# An antibody Fv against a Kordiimonas Hpt domain

The surface covered by this antibody is formed by helical segments and an adjoining loop of an Hpt domain-containing protein from Kordiimonas. It presents acidic and amide side chains alongside aliphatic and aromatic ones.

Target sequence: MSDEDDFAYANDPELIEQFVNWTTEAVEELKTIVSNLAGDEVSTGDAAVRIYDLAHNIKGMGSSFDFPLMTDAGNSLCVYIKNLSGDQPVTQRVVDAHVKVFEVVLTHKIQGSGGEKGDAIRKRLAAIISET

Starting Fv: VH: EVQLQQSGAELVKPGASVKLSCKASGYTFTRYSMHWVKQRPGRGLEWIGRIFPGSGNTKYNLKFKSKATLTVDKPSSTAYMQLSSLTSEDSAVYYCARLDFGPGLRLLYWGQGTTLTVSS VL: QAVVTQESALTTSPGETVTLTCRSSTGLEKHELFLNWVQEKPRHLFTGLIGGASNRVPGVPARFSGSLIGNKAALTITGAQTEDEAIYFCALYINTQLVFGGGTKLTVL

A model of the two together, with the target as the first chain:
């Protein structure tokens, strides 16, 4: 009962494909938001709200499908957005770094912790956030 | 706009087979699983099975495994359900529904239903 | 296997808050993202309301909200309206199967 139920969703290849498809679309939206910030087409506040929503959803779904690196990167982006003061802009470099991680995980379908490479990615994201 | 247009009502005799259709429009047909659901008065909703149009892969409720066969025609964006060896217990309204993903699973878009009456 | 249980019927009045509940024989805590609510209106008009236990589908009125605590999922309608009279199903996707509750008929008088 408990062992089978813990990852029942991660054992459904078609459901994983739907998760991958949704996450790919979310990543493309993140890229569009960042492009619009560079062009001054979307307010920084509106962008922060949408980026947070997308990251939060990626975080939650990553846990359900045994993609903890996706979950950790989603959480990292959520925390970054939450820590911005009301007048601080969203930094394109930070969002781009997280998008890169999401893309790597999607392209290689990295389930599980990701091992040493996963740990290095987590450290790199923390470093990029601290530099800003 | 996402739409699922189902075939019209069917009146058939016991022992026959019927093939119901569900034509999808407004989205990329191969990216979402299509689910089939049976509704009888007072019996609620019963999940029959699903097909992933991109791969053709199916999963069935065990109760319906020998009753229903799910297929797709990708060029016409149409899902089909064939019901065999019909009995009066098969009289119901049948729906197709698209499983949406994000966030969380949901059956957001439903067809209008096809009424099947099995009568001698 | 999993059995999903809902109230068979509830009655409310316009402007009142009503809560519909959904429970599973196998528990709900680990299945939040796979629990959803569907509304059936007359003439077989089905639409999704809530996905992932609490995520309102775009276009669904804000008076609808979902929650999950322990083994109880809830659909709350804050300020019910006459057009909310419908049958509400919860559905759980578990072990590659969709399992529907029996549906709650909501009457708004």
């Amino acid at each position: 009962m408990s062992d089978e139920d813990d990852f029942a969703y991660a054992n459904d290849p078609e459901l994983i494909e739907q998760f991958v498809n949704w996450t790919t679309e979310a990543v493309e939206e993140l890229k569009t938001i960042v492009s619009n910030l560079a062009g001054d087409e979307v307010s920084t506040g509106d962008a922060a709200v949408r980026i947070y929503d997308l990251a939060h959803n990626i975080k939650g779904m990553g846990s359900s499908f045994d993609f903890p690196l996706m979950t950790d990167a989603g959480n990292s982006l959520c925390v970054y957005i939450k820590n911005l003061s009301g007048d601080q802009p969203v930094t394109q470099r930070v969002v781009d770094a997280h998008v890169k991680v999401f893309e790597v995980v999607l392209t290689h379908k990295i389930q599980g912790s990701g091992g040493e490479k996963g740990d290095a990615i987590r450290k790199r994201l923390a470093a990029i956030i601290s530099e800003t | 706009e996402v739409q699922l247009q189902q075939s019209g009502a069917e009146l058939v005799k016991p022992g026959a087979s019927v093939k119901l259709s569900c034509k999808a429009s407004g989205y990329t047909f191969t990216r979402y699983s299509m689910h089939w659901v049976k509704q009888r008065p007072g019996r609620g909703l019963e999940w029959i099975g699903r097909i992933f149009p991109g791969s053709g892969n199916t999963k069935y409720n065990l109760k319906f495994k020998s009753k229903a066969t799910l297929t797709v025609d990708k060029p016409s964006s149409t899902a089909y359900m064939q019901l065999s060896s019909l009995t009066s217990e098969d009289s119901a309204v049948y729906y197709c529904a698209r499983l949406d993903f994000g966030p969380g699973l949901r059956l957001l878009y439903w067809g209008q239903g096809t009424t099947l009456t099995v009568s001698s | 296997q999993a059995v999903v249980t809902q109230e068979s019927a509830l009655t409310t009045s316009p402007g009142e808050t009503v809560t519909l509940t959904c429970r599973s024989s196998t528990g709900l805590e680990k299945h939040e993202l796979f629990l959803n609510w569907v509304q059936e209106k007359p003439r077989h008009l089905f639409t999704g309301l809530i996905g992932g236990a609490s995520n309102r589908v775009p276009g669904v009125p804000a008076r609808f909200s979902g929650s999950l605590i322990g083994n109880k999922a809830a659909l709350t309608i804050t300020g019910a309206q006459t057009e909310d009279e419908a049958i509400y199903f919860c559905a759980l996707y578990i072990n590659t199967q969709l399992v529907f509750g029996g549906g709650t008929k909501l009457t708004v008088l």

All structures and changes in binding described here are computational predictions, not observations. Binder residues are labelled HC (heavy chain) or LC (light chain), and unlabelled residues belong to the target. Numbering is sequential along each chain. Each trial is compared with the current lead, initially the starting Fv.

## CDR-H3 and the target helices

The first trial, HC Leu99Ser, alters a residue whose backbone hydrogen-bonds to Gln18. The mutation is expected to hurt binding, and the starting Fv is kept. The variant cannot be placed reliably on the target. Since serine offers the same backbone groups, the leucine side chain may help to shape the loop.

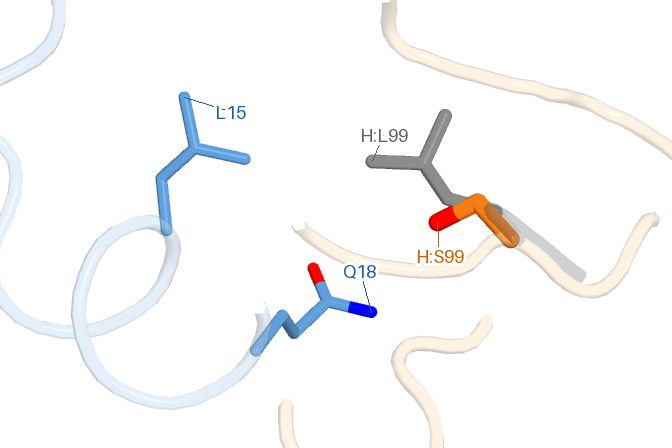
HC Leu99Ser is overlaid on the earlier pose near Leu15 and Gln18, with the old side chain gray, the new one orange and target residues blue. Only one of the repeated predictions is pictured each time, with dashes for its possible hydrogen bonds; the description keeps to bonds found in a majority of the models.

HC Phe101Tyr adds a hydroxyl to a ring that lies against Leu15, Gln18, Phe19, Met61 and Phe65. This is expected to hurt and is not retained. No dependable pose emerges, perhaps because the hydroxyl is poorly accommodated among largely nonpolar neighbours.

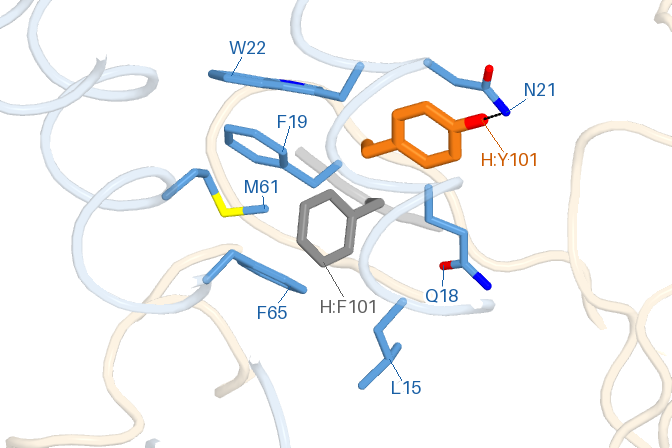
HC Phe101Tyr is shown with Leu15, Gln18, Phe19, Trp22, Met61 and Phe65.

HC Phe101Arg replaces the same ring with a long, positively charged side chain. The model expects this to hurt, so the lead stands. The binding mode becomes uncertain, plausibly because charge is costly to bury in this patch.

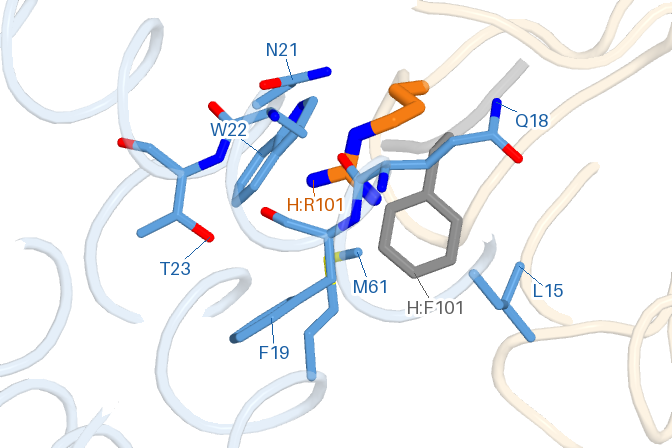
HC Phe101Arg is overlaid on the earlier pose near Leu15, Phe19, Trp22 and Met61.

HC Phe101Lys presents the patch with a slimmer cation. It too is expected to hurt and is dropped. The complex is again unresolved, and a flexible chain ending in an amine probably substitutes poorly for a flat hydrophobic face.

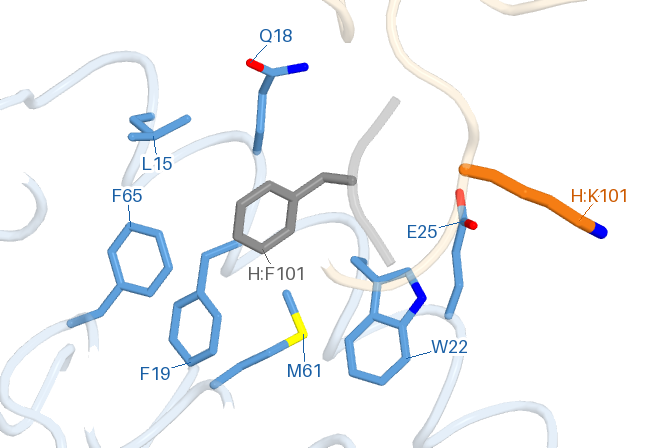
HC Phe101Lys is overlaid on the earlier pose near Leu15, Phe19, Met61 and Phe65.

## CDR-H2 and Glu14

HC Ser55Asn lengthens a residue that only grazes Glu14. The mutation is expected to help, and the variant becomes the current lead. The asparagine hydrogen-bonds to Glu14, suggesting that its amide reaches an acid that serine could not engage. Elsewhere, HC Ser33 gains a backbone hydrogen bond to Gln18, while HC Phe101 loses contact with Phe19.

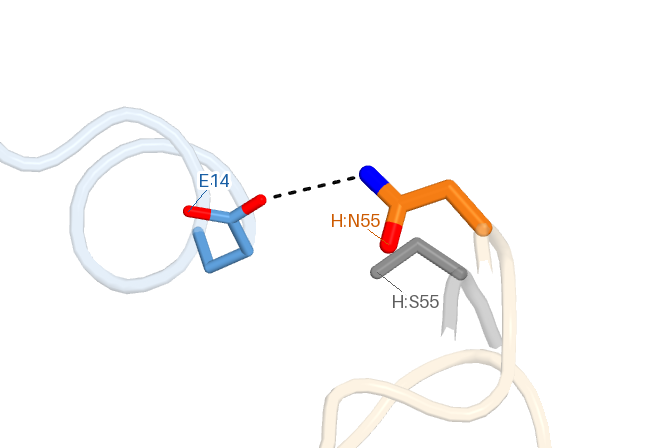
HC Ser55Asn is shown beside Glu14.

HC Phe52His puts a smaller, polar ring in place of one resting on Glu14 and Glu17. Predicted binding is essentially unchanged, and the lead keeps phenylalanine. Histidine packs against Glu14 alone, and HC Ser33 trades its hydrogen bonds to Gln18 for one to Glu14. HC Arg31 loses its bond to Asn21 but forms a salt bridge with Glu17, so gains and losses may cancel.

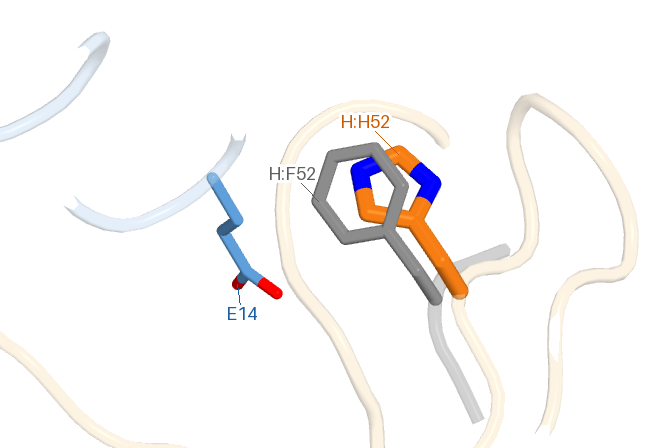
HC Phe52His is shown beside Glu14, with the old binder overlaid on the new pose.

## The two CDR3 loops and the CDR-H2 edge

HC Asp100Pro changes a residue in marginal contact with Gln18. It is expected to hurt substantially and is discarded. No reliable pose remains. Proline restricts the backbone and removes its amide hydrogen, which may distort the loop next to HC Phe101.

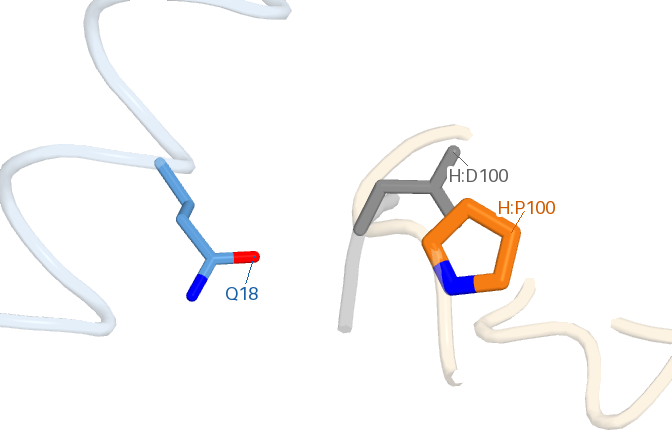
HC Asp100Pro is shown near Gln18.

HC Phe101Asn substitutes a small amide for the ring, which in the current lead contacts Leu15, Gln18, Trp22, Met61 and Phe65. This is expected to hurt severely, and phenylalanine stays. The variant has no well-defined placement, probably because asparagine supplies neither the bulk nor the hydrophobicity that the patch requires.

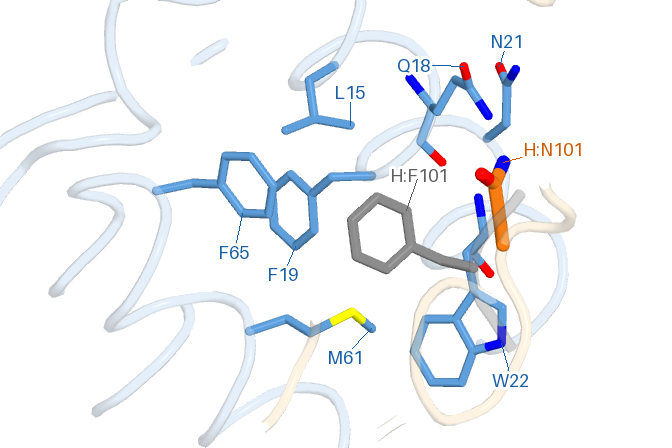
HC Phe101Asn is overlaid on the earlier pose near Leu15, Trp22, Met61 and Phe65.

LC Tyr93Trp enlarges a CDR-L3 residue that packs against Tyr9 and Leu15 and hydrogen-bonds to Asp12 and, through its backbone, to Tyr9. The substitution is expected to hurt and is not carried forward. The pose is uncertain, and the indole may be too bulky to sit beside the target loop.

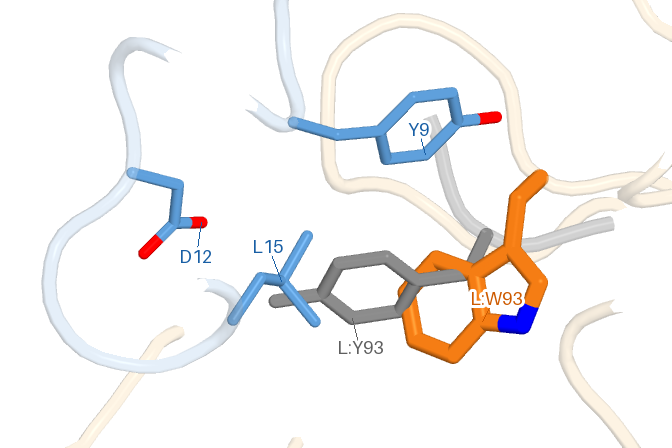
LC Tyr93Trp is shown with Tyr9, Asp12 and Leu15.

HC Asn55Gln adds a methylene to the side chain that hydrogen-bonds to Glu14. Because this is expected to hurt, asparagine remains. Glutamine makes no persistent target contact, and amid other rearrangements the salt bridge from LC Lys30 to Asp6 disappears. Taken with the serine result, this suggests that the amide must be held at the right distance.

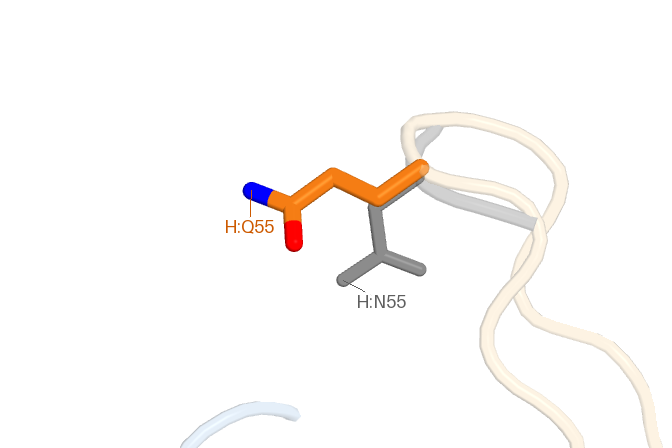
HC Asn55Gln is shown with the old binder overlaid on the new pose and no target residue close enough to draw.

HC Phe101Trp offers a larger aromatic ring to the patch around Leu15, Trp22, Met61 and Phe65. The mutation is expected to hurt, leaving the lead as it is. No trustworthy pose is obtained, which suggests that the site selects for size and shape as well as hydrophobicity.

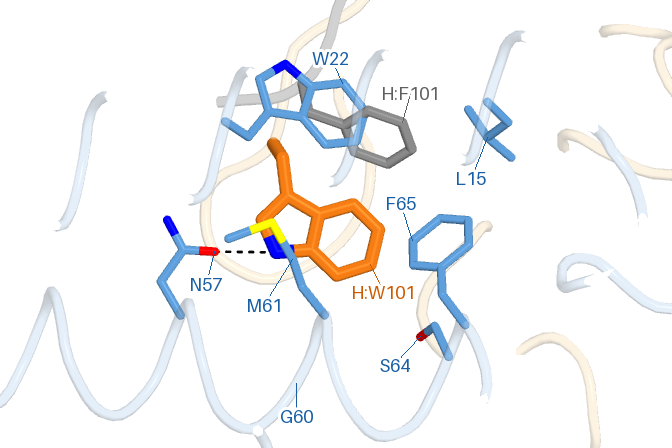
HC Phe101Trp is shown with Leu15, Trp22, Met61, Ser64 and Phe65.

## Around Leu15 and the CDR1 loops

HC Leu105Ile moves the branch point of a side chain that just brushes Leu15. It is expected to help and is adopted into the lead. Isoleucine touches Leu15 just as lightly, but HC Phe101 regains Phe19 and HC Phe52 now meets Gln18. The benefit may be indirect, with β-branching adjusting how CDR-H3 sits.

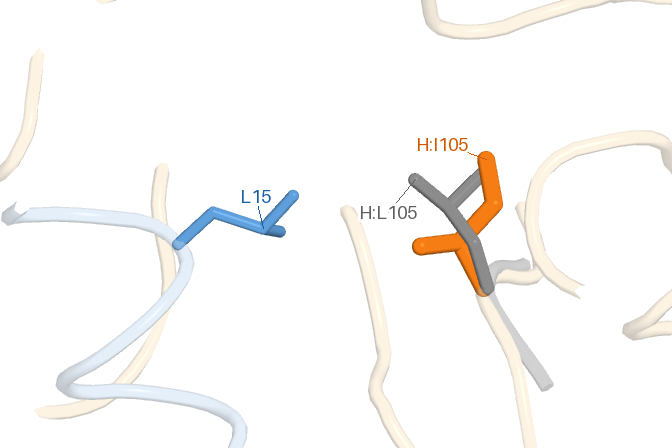
HC Leu105Ile is shown near Leu15.

LC Tyr93Asn puts a short amide in place of the ring that engages Tyr9, Asp12 and Leu15. The change is expected to help, giving a new lead. Asparagine only skims Asp12 and Leu15, and the hydrogen bonds from LC His31 to Tyr9 and HC Leu99 to Gln18 are lost, as is the Asp6 salt bridge. Meanwhile, HC Tyr32 gains contacts with Gln18 and the Trp22 backbone, and HC Arg31 packs against Glu25. The Fv may be settling toward CDR-H1, although the local contacts do not explain the gain.

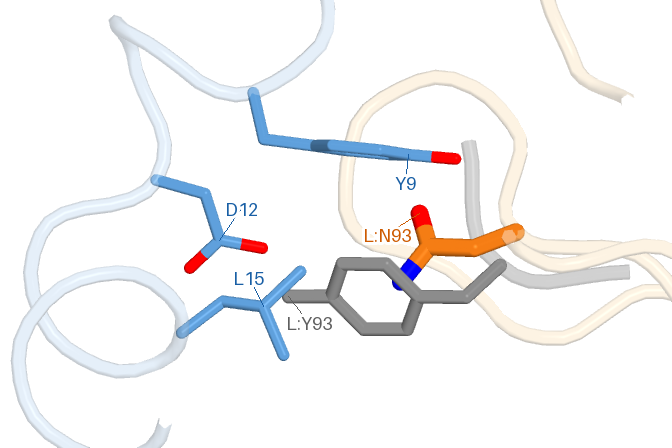
LC Tyr93Asn is shown with Tyr9, Asp12 and Leu15.

The next trial combines HC Arg31His, LC Leu28Ala and the reversion LC Asn93Tyr. Beforehand, HC Arg31 packs against Asn21 and Glu25, with a backbone hydrogen bond to the former and a salt bridge to the latter. LC Leu28 has no stable target contact, and LC Asn93 lies loosely against Asp12 and Leu15. Together the mutations are expected to help, and all are kept.

HC His31 preserves the Asn21 contacts and hydrogen-bonds to Glu25, while LC Ala28 stays clear of the target. LC Tyr93 again bonds to Asp12 and packs against Leu15. LC Phe34 gains contacts with Tyr9 and Leu15, and HC Tyr32 loses its bond to Trp22. Better light-chain packing may contribute, but no single mutation can be credited.

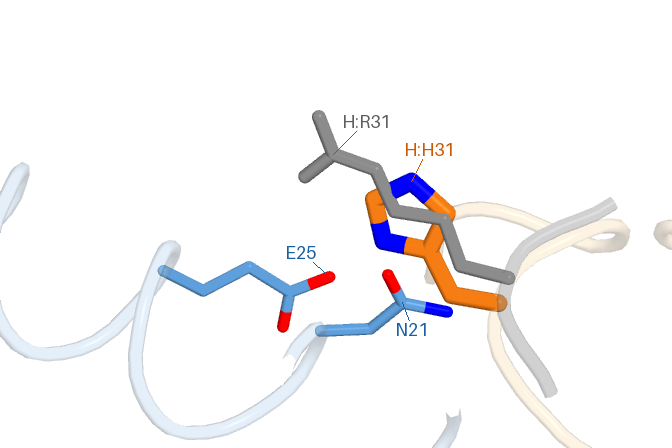
HC Arg31His is shown with Asn21 and Glu25.

## The complex as a whole

This last variant is the best design. It differs from the start by HC Arg31His, HC Ser55Asn, HC Leu105Ile and LC Leu28Ala. It is predicted to bind far better than the starting Fv, and its interface is modelled with confidence.

Final Fv: VH: EVQLQQSGAELVKPGASVKLSCKASGYTFTHYSMHWVKQRPGRGLEWIGRIFPGNGNTKYNLKFKSKATLTVDKPSSTAYMQLSSLTSEDSAVYYCARLDFGPGIRLLYWGQGTTLTVSS VL: QAVVTQESALTTSPGETVTLTCRSSTGAEKHELFLNWVQEKPRHLFTGLIGGASNRVPGVPARFSGSLIGNKAALTITGAQTEDEAIYFCALYINTQLVFGGGTKLTVL

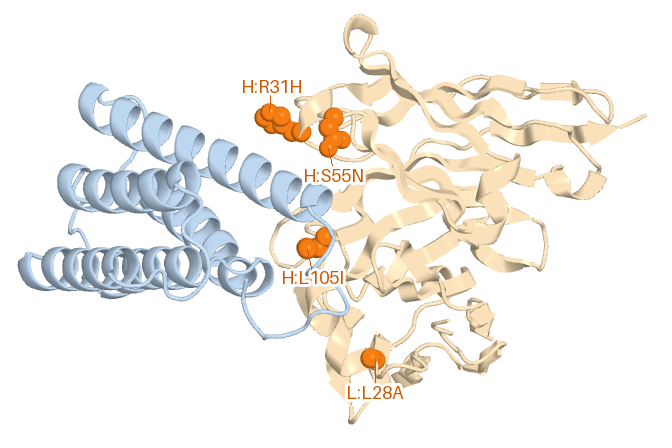
The final complex is shown with the target pale blue, the binder pale orange and side chains that differ from the start as orange spheres.

The predictions favor phenylalanine at HC position 101, set against Leu15, Gln18, Phe19, Trp22, Met61 and Phe65. Charged, more polar and larger replacements all fare worse. Nearby, they favor isoleucine over leucine at HC position 105 and disfavor serine at HC position 99 and proline at HC position 100.

Around this centre, the modelled interface relies on polar partners for the target's acids and amides. HC Arg50 pairs with Asp12 and Glu14, and HC Asn55 and HC Asn57 hydrogen-bond to Glu14, with asparagine preferred to serine or glutamine at HC position 55. HC Ser33 bonds to Gln18, HC His31 to Asn21 and Glu25, and HC Tyr32 to Glu25. HC position 52 accepts phenylalanine or histidine.

On the light chain, LC Leu33 and LC Phe34 provide nonpolar cover for Tyr9. At LC position 93, the predictions support asparagine as a single change and tyrosine in the final combination, but argue against tryptophan.